Q: The target is a DUF3221 domain-containing protein from Paenibacillus albiflavus: MLIMLLITSACNSLSSFNTTIDSISKNEIVVNCSDVINKGKKQANSIGYLCTVDINKSTVFKDISDNPLTLEDFSSGNLIRIVLSTPQPISEKNRRFEVAEIILIKDKVIE

The starting antibody Fv, numbered sequentially along its heavy (HC) and light (LC) chains, is: VH: EVQLVQSGAEVKKPGASVKVSCKASGYTFTSYYISWVRQAPGQRLEWMGYINPKSGTTKYNEKFTGRVTITRDTSASTAYMELSSLRSEDTAVYYCARAEKRLVGGIGGVFEYWGQGTLVTVSS VL: DIQMTQSPSSLSASVGDRVTITCRASQDIIFILNWYQQKPGKAPKLLLYYDDMLQSGVPSRFSGSGSGTDYTLTISSLQPEDFATYFCQQSKTPPWTFGGGTKVEIK

Predicted complex (target, then binder):
Amino acid sequence: MLIMLLITSACNSLSSFNTTIDSISKNEIVVNCSDVINKGKKQANSIGYLCTVDINKSTVFKDISDNPLTLEDFSSGNLIRIVLSTPQPISEKNRRFEVAEIILIKDKVIE
Amino acid sequence: EVQLVQSGAEVKKPGASVKVSCKASGYTFTSYYISWVRQAPGQRLEWMGYINPKSGTTKYNEKFTGRVTITRDTSASTAYMELSSLRSEDTAVYYCARAEKRLVGGIGGVFEYWGQGTLVTVSS
Amino acid sequence: DIQMTQSPSSLSASVGDRVTITCRASQDIIFILNWYQQKPGKAPKLLLYYDDMLQSGVPSRFSGSGSGTDYTLTISSLQPEDFATYFCQQSKTPPWTFGGGTKVEIK
């Protein structure tokens, strides 16, 4: 039991991860956390998961070059890196958390 | 689909130059940076530099400054790497790789597609 | 230049084993860390990019995690085709630099 919990906790206990934005509102961002929750699982029955990211006045928004941003710089479909306020498991049962930083990654196709 | 096909193996004497070609197909050549990366026998990979095929703008690893020149011919969808003043320690497999440009406002060094490699042997 | 230190330099494992490879950067690379697999005589193959992003066509048994300077590649259940050398690479700051590699051998 404990060994199995340590293995699953190591797979699901995260301080940061990459994801895509599903939707944005004033105090929260909904993100696609399917890959994080399904990590290590077999692909036979992939299930989509959304997670709610709570933001507050202490939440830092920036790009990958450390330029400051605001929430208005983000939109649905953006690829972002989330840095959790506190490392924690992210699982089917634990899909809401606070973040310290949100980093915009979305690539720009140069023609 | 995406392919990077390099020129064949070369044997050179110290002090000579070598020019390796990398012909791209299966995508819009000017839309992605091309990097050159080498691997000496039993050694780690070393990034040599990149070119933006649209503008021709380059950046080089300072380790090779003065000896490496990266160019392209957009009409032939081909990138080139020339290394001059060859030494025995330049014996390596030379790869071209398409750099992934997925970073916001930046140039990514994610090498999704690689050429087959070109062995360059430098011996007296 | 950012130096990348990889460990172990080699390991022996059996099919079905969980394999963990670590990579440490000499300075903060803020998750801009990629993993490659290389078999003898072949070009490297991209497995993961930006720490935890799985490349298309790569099996889900490969996963990445880490932050700051310390990164880990995990193979949850080693398969026969996974015996190869694995390299990490930072792409945050040019010159982009690679780790020394970890050779995964059959036990």
């Amino acid at each position: 039991m404990l060994i199995m919990l340590l293995i699953t906790s190591a797979c699901n206990s995260l301080s940061s991860f990459n994801t895509t934005i599903d939707s944005i509102s004033k105090n929260e961002i909904v993100v696609n956390c399917s890959d994080v929750i399904n990590k290590g699982k077999k692909q036979a029955n992939s299930i989509g998961y959304l997670c709610t990211v709570d933001i507050n006045k202490s939440t830092v928004f920036k790009d990958i070059s450390d330029n400051p941003l605001t929430l208005e710089d983000f939109s649905s479909g953006n690829l972002i890196r989330i840095v959790l306020s506190t490392p924690q498991p992210i699982s089917e049962k634990n899909r809401r958390f606070e973040v310290a930083e949100i980093i915009l990654i979305k690539d720009k196709v140069i023609e | 689909e995406v392919q990077l096909v390099q020129s064949g193996a070369e044997v050179k004497k110290p002090g000579a130059s070598v020019k390796v070609s990398c012909k791209a197909s299966g995508y819009t050549f000017t839309s992605y940076y091309i990097s050159w990366v080498r691997q000496a026998p039993g050694q780690r990979l070393e990034w040599m530099g990149y070119i933006n095929p649209k503008s021709g703008t380059t950046k080089y690893n300072e380790k090779f400054t003065g000896r490496v020149t990266i160019t392209r011919d957009t009409s032939a969808s081909t990138a080139y790497m020339e290394l001059s003043s060859l030494r025995s320690e330049d014996t390596a497999v030379y790869y071209c790789a398409r750099a992934e440009k997925r970073l916001v406002g930046g140039i990514g060094g994610v090498f999704e597609y690689w050429g087959q490699g070109t062995l360059v042997t430098v011996s007296s | 230049d950012i130096q990348m230190t990889q460990s172990p330099s080699s390991l022996s494992a059996s099919v079905g084993d969980r394999v963990t490879i670590t990579c440490r950067a000499s300075q903060d690379i803020i998750f801009i860390l990629n993993w490659y697999q290389q078999k003898p005589g072949k070009a490297p193959k991209l497995l993961l990019y930006y720490d935890d992003m799985l490349q298309s066509g790569v099996p889900s048994r490969f996963s990445g995690s880490g932050s700051g300077t310390d990164y880990t590649l995990t193979i949850s259940s080693l398969q026969p085709e996974d015996f190869a050398t694995y390299f990490c690479q930072q792409s945050k700051t040019p010159p982009w630099t690679f780790g020394g590699g970890t050779k995964v051998e059959i036990k």

A: Every structure and outcome here is a computed prediction, with no binding measurements behind it.

Q: What does HC K101D + R102F + V104D with LC I30S do?

A: HC R102 and V104 lie against target residues 104 to 107, making backbone hydrogen bonds, while HC K101 and LC I30 only graze the target. Computed binding goes up, and this becomes the template for further edits.

The binder shifts: HC D101 and F102 make no stable contact, HC D104 rests on target K106, and LC S30 brushes target I103. A new salt bridge from LC K92 to target D66 may explain the gain, but no single edit can be credited.

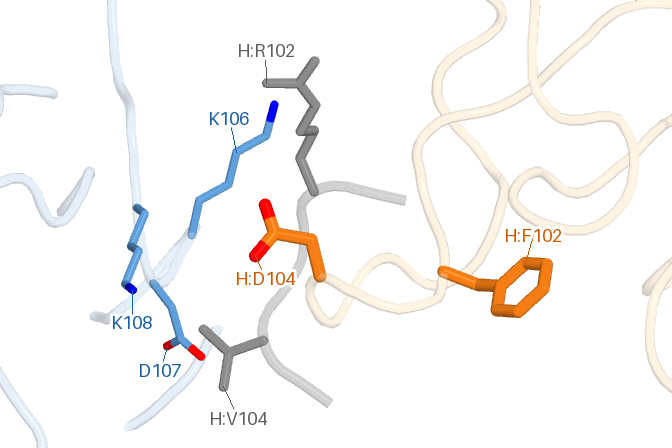
HC V104D + R102F near target K106, D107 and K108, with the old binder overlaid on the new pose (old side chains gray, new orange, target blue). Here and below, any dashes link polar atoms that lie close in one sampled model; some don't hold up in repeat predictions, and the text doesn't count them.

Q: What about LC F31W + M53I?

A: LC F31 sits against target I64, R81, I103 and I105, and LC M53 against target N18 and L79. The design scores far below the template. Both replacements keep those neighbours, but the binder shifts and HC D104 leaves target K106. The larger ring or the branched isoleucine may fit poorly.

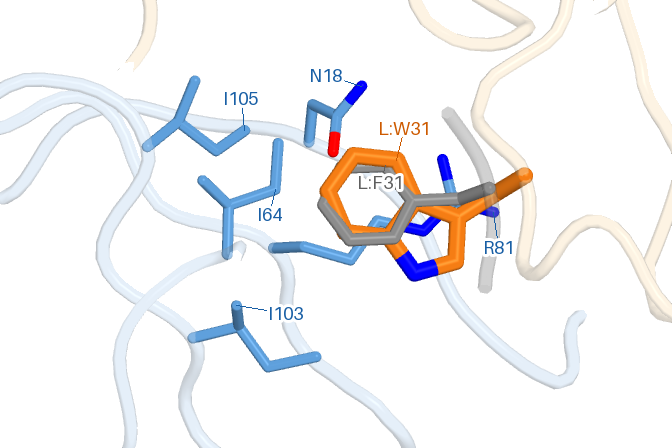
LC F31W among target I64, R81, I103 and I105.

Q: And HC G105K with LC D51G + D52Y?

A: HC G105 grazes target I64. Both LC aspartates form salt bridges with target R81, and LC D52 also hydrogen-bonds to target N18. The modelled interaction gets much weaker. The binder cannot be placed reliably, though removing both acidic partners of the arginine is a plausible cause.

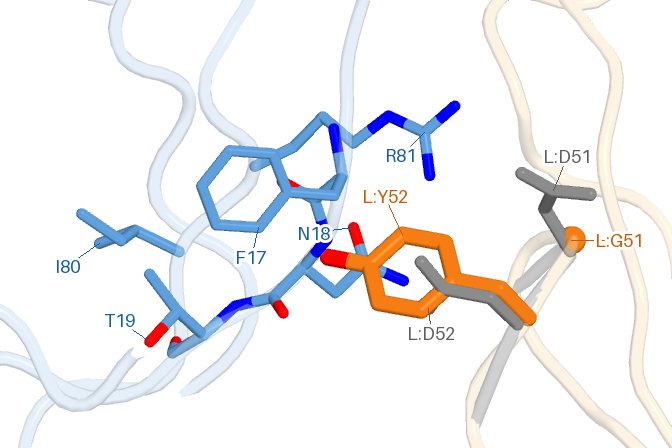
LC D51G + D52Y overlaid on the earlier pose, near target N18 and R81.

Q: How does HC L103E + I107L + E112D fare?

A: HC I107 brushes target S65, and the other two have no lasting contact. This design scores above the template and replaces it.

HC L107 now rests on target I64 and HC D112 on target I110, while HC E103 grazes target D107. HC E100 gains a salt bridge to target K106, and HC D104 and G105 gain backbone hydrogen bonds to target D107 and K106. Together the edits seem to seat CDR-H3 better.

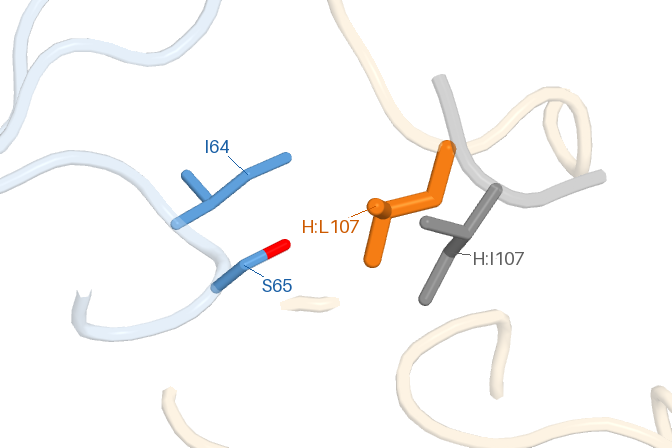
HC I107L beside target I64 and S65.

Q: What happens with HC E100Q + L107M and LC F31W + Q55L?

A: HC E100 pairs with target K106, HC L107 touches target I64, LC F31 covers target R81, I103 and I105, and LC Q55 skims target I110. Computed binding goes down sharply. The binder docks differently, with LC W31 over at target K106 and I110, and neutral HC Q100 bonding to the backbone of target I64. Both designs with LC F31W move, which casts suspicion on its bulk without isolating it.

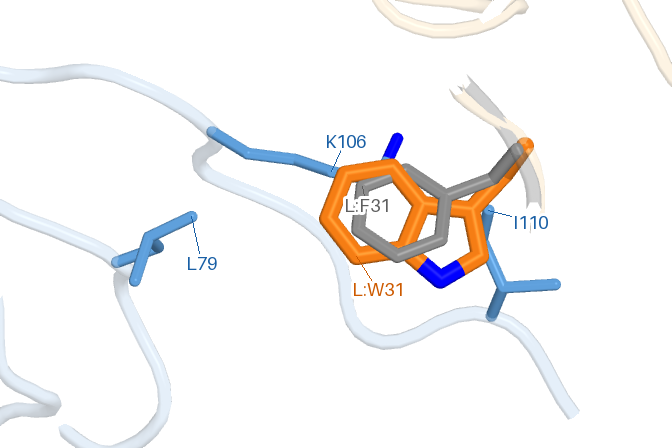
LC F31W near target L79, K106 and I110, with the old binder overlaid on the new pose.

Q: And HC D104S + G106E with LC D52E?

A: HC D104 and G106 bond backbone to backbone with target D107 and I105, while LC D52 holds target N18 and R81. The result is far below the template. LC E52 keeps the salt bridge but loses the hydrogen bond to the asparagine's side chain. CDR-H3 loses both backbone pairings and its bonds to target K106, perhaps because its shape depends on glycine's flexibility.

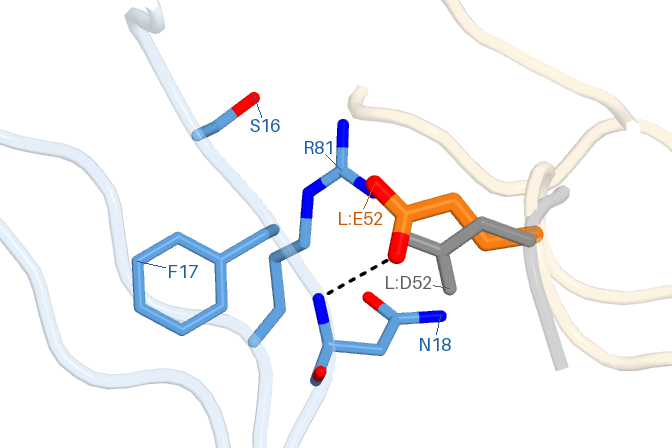
LC D52E beside target F17, N18 and R81.

Q: What comes of HC G106D with LC K92I?

A: HC G106 pairs with the backbone of target I105, and LC K92 bonds to target I64 and D66. The modelled interaction gets far weaker. Neither new residue keeps a contact, and HC D104 and G105 lose their backbone bonds. Isoleucine cannot supply lysine's charge, so both the missing salt bridge and the loosened loop may contribute.

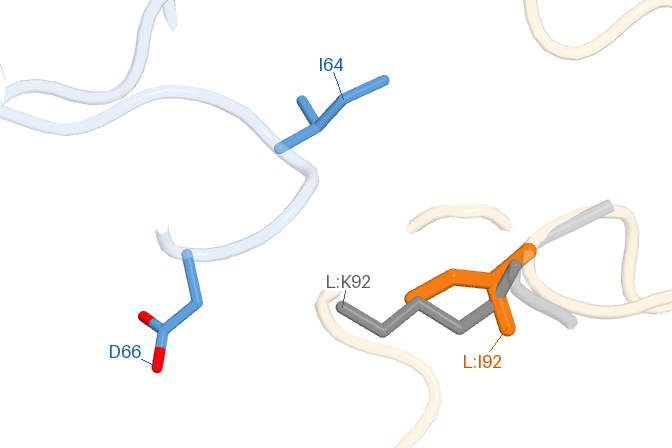
LC K92I near target I64 and D66.

Q: How about HC G106V with LC Y49D + D52G?

A: Besides the glycine's bond to target I105, this involves LC Y49, which lies on target I110 and hydrogen-bonds to its backbone, and LC D52, the partner of target N18 and R81. Computed binding drops steeply. HC V106 and LC D49 only graze the target, LC G52 has no stable contact, and CDR-H3 loses backbone bonds. Several anchors probably fail together.

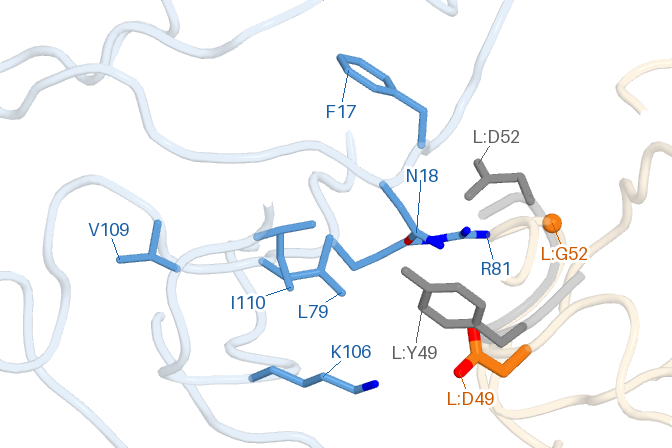
LC Y49D + D52G with target N18, R81, K106 and I110.

Q: And HC G105A with LC Y50D + D52G?

A: HC G105 bonds to target K106. LC Y50 lies on target I105 and K106 and, like LC D52, bonds to target N18. The design scores far below the template, and no dependable pose emerges. Losing both the aromatic ring and an acid facing target R81 likely costs CDR-L2 much of its grip.

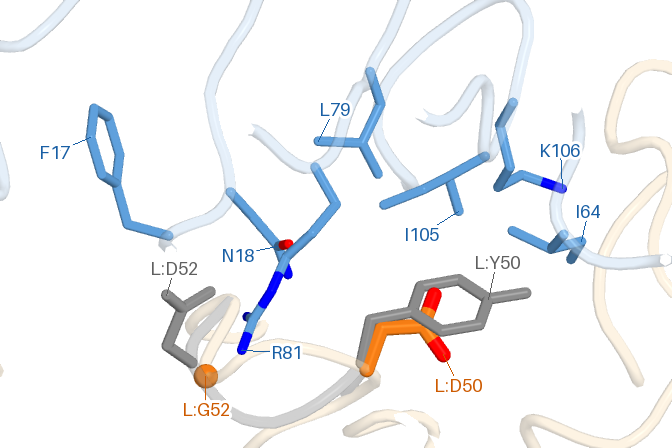
LC Y50D + D52G overlaid on the earlier pose, near target N18, R81, I105 and K106.

Q: What does HC G106A + V110I with LC I32T + Y49D do?

A: HC V110 and LC Y49 both touch target I110, HC G106 bonds to target I105, and LC I32 skims target I64. The modelled interaction weakens greatly. LC T32 settles on target I64, but the other three positions disengage and HC E100 loses its salt bridge. Aspartate is probably a poor partner for the target's isoleucine, and even alanine may disturb the glycine-rich loop.

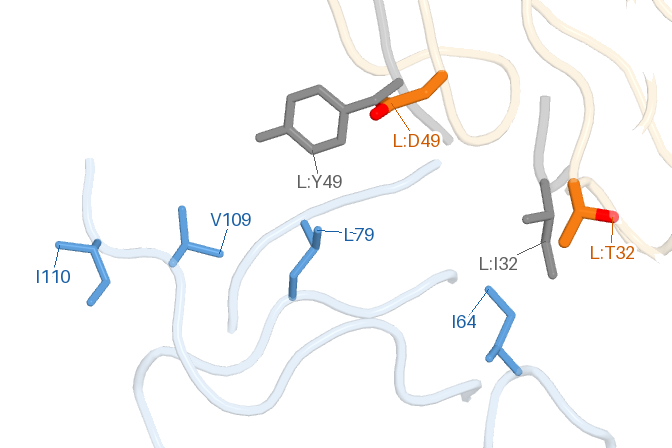
LC I32T + Y49D with target I64, L79, V109 and I110.

Q: What about HC T57D with LC P94L?

A: Neither original residue has a lasting contact with the target. Computed binding goes up, making this the template. The new residues make no stable contact either, and LC K92 loses its hydrogen bond to target I64, so the contacts do not explain the gain.

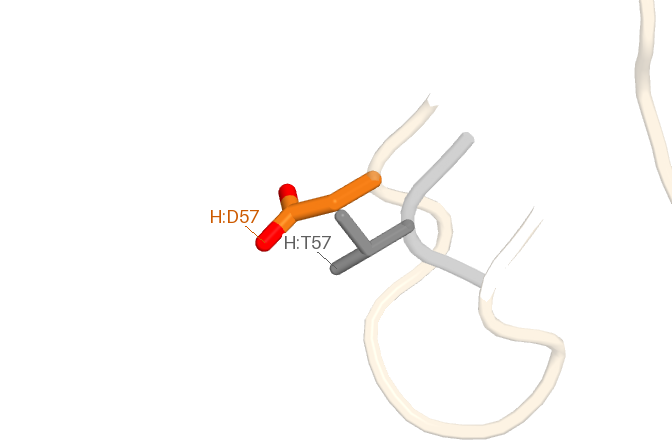
HC T57D, with no target residue close enough to draw.

Q: And HC V110W with LC Y49L + D51E + D52M?

A: HC V110 and LC Y49 rest on target I110, both LC aspartates pair with target R81, and LC D52 also bonds to target N18. This scores far below the template. LC E51 keeps its salt bridge, but LC M52 merely leans on target F17. HC W110 and LC L49 miss target I110, and CDR-H3 sheds backbone bonds. Lost polar bonds and lost packing probably both count.

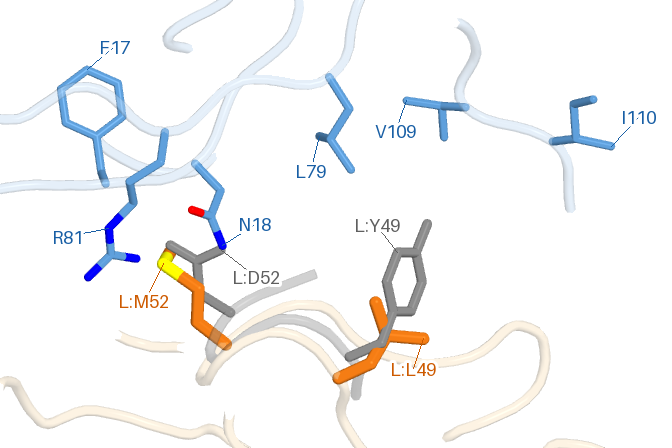
LC Y49L + D52M with target F17, N18, R81 and I110.

Q: How does HC I34M + D101P + D104E turn out?

A: HC I34 has no stable contact, HC D101 brushes target K106, and HC D104 lies on target D107 and K108, with a backbone bond to the former. Computed binding goes down. HC M34 and P101 are unengaged, HC E104 only skims the target, and the loop's bonds to target I105 and K106 vanish. The rigid proline or the longer acid may distort CDR-H3.

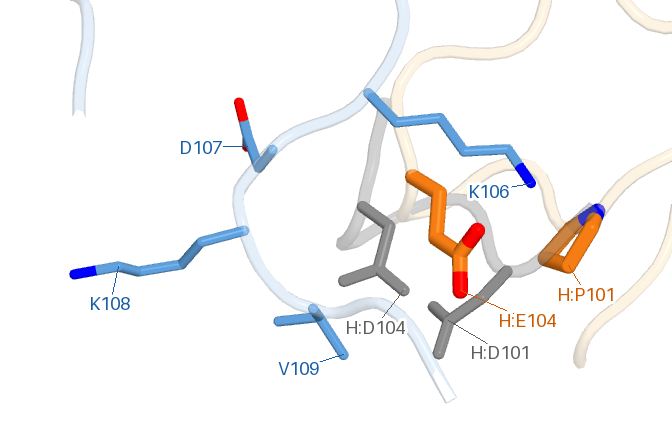
HC D101P + D104E near target K106, D107, K108 and V109.

Q: What of HC D101P + D104F with LC Y50R + D52E?

A: The HC aspartates lie along target residues 106 to 108, LC Y50 covers target I64, I105 and K106, and LC D52 holds target N18 and R81. The modelled interaction becomes much weaker, with no trustworthy placement. Arginine may be unwelcome beside the target's lysine and isoleucines, though the other edits could matter too.

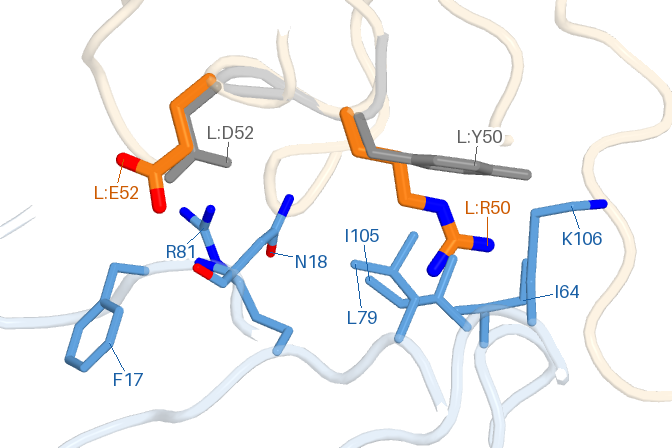
LC Y50R + D52E overlaid on the earlier pose, near target N18, R81, I105 and K106.

Q: And HC E100D + G106Q + L107M with LC Y50F?

A: The HC residues engage target K106, I105 and I64 respectively, and LC Y50 touches all three. The design scores below the template. In a shifted pose, HC D100 and M107 lose contact, HC Q106 trades its backbone bond for packing against target I64, and LC F50 keeps the tyrosine's contacts except target K106. Aspartate may be too short to reach that lysine.

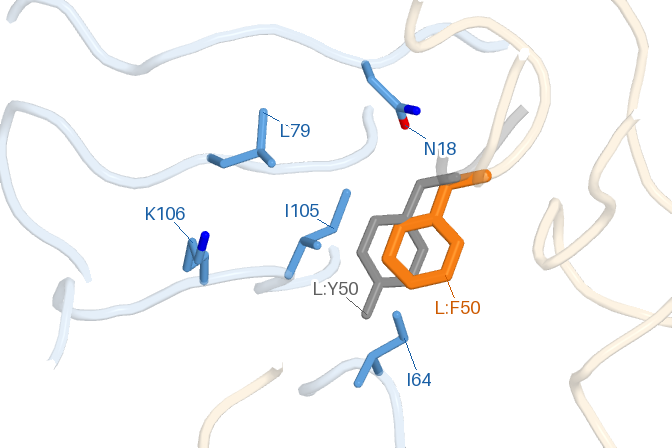
LC Y50F among target N18, I64, I105 and K106.

Q: Which design is best overall?

A: It carries HC T57D + K101D + R102F + L103E + V104D + I107L + E112D and LC I30S + P94L. It scores far above the start, with a confidently predicted interface: VH: EVQLVQSGAEVKKPGASVKVSCKASGYTFTSYYISWVRQAPGQRLEWMGYINPKSGDTKYNEKFTGRVTITRDTSASTAYMELSSLRSEDTAVYYCARAEDFEDGGLGGVFDYWGQGTLVTVSS VL: DIQMTQSPSSLSASVGDRVTITCRASQDISFILNWYQQKPGKAPKLLLYYDDMLQSGVPSRFSGSGSGTDYTLTISSLQPEDFATYFCQQSKTLPWTFGGGTKVEIK

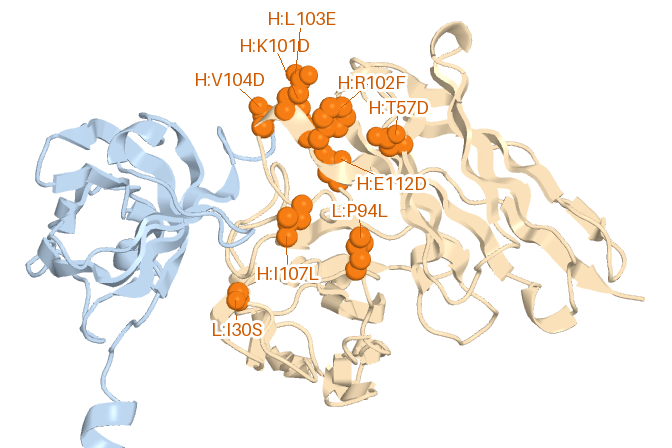
The final complex, with the target pale blue, the binder pale orange and side chains that differ from the start as orange spheres.

Q: What does this target want from a binder?

A: The predictions favor aspartates at LC 51 and 52 facing target R81, the latter also bonding to target N18. They also favor glutamate at HC 100 for target K106 and lysine at LC 92 for target D66. The target's I64, I103, I105 and I110 suit aromatic or aliphatic cover, supplied by LC F31, Y49 and Y50 and HC L107 and V110. Along target residues 105 to 107, backbone hydrogen bonds come from HC D104 and the glycines at HC 105 and 106.

Since edits always come in groups, individual effects remain inferences. The predictions argue against replacing those glycines or LC D52, enlarging LC F31 to tryptophan, or putting charges in place of LC Y49 and Y50.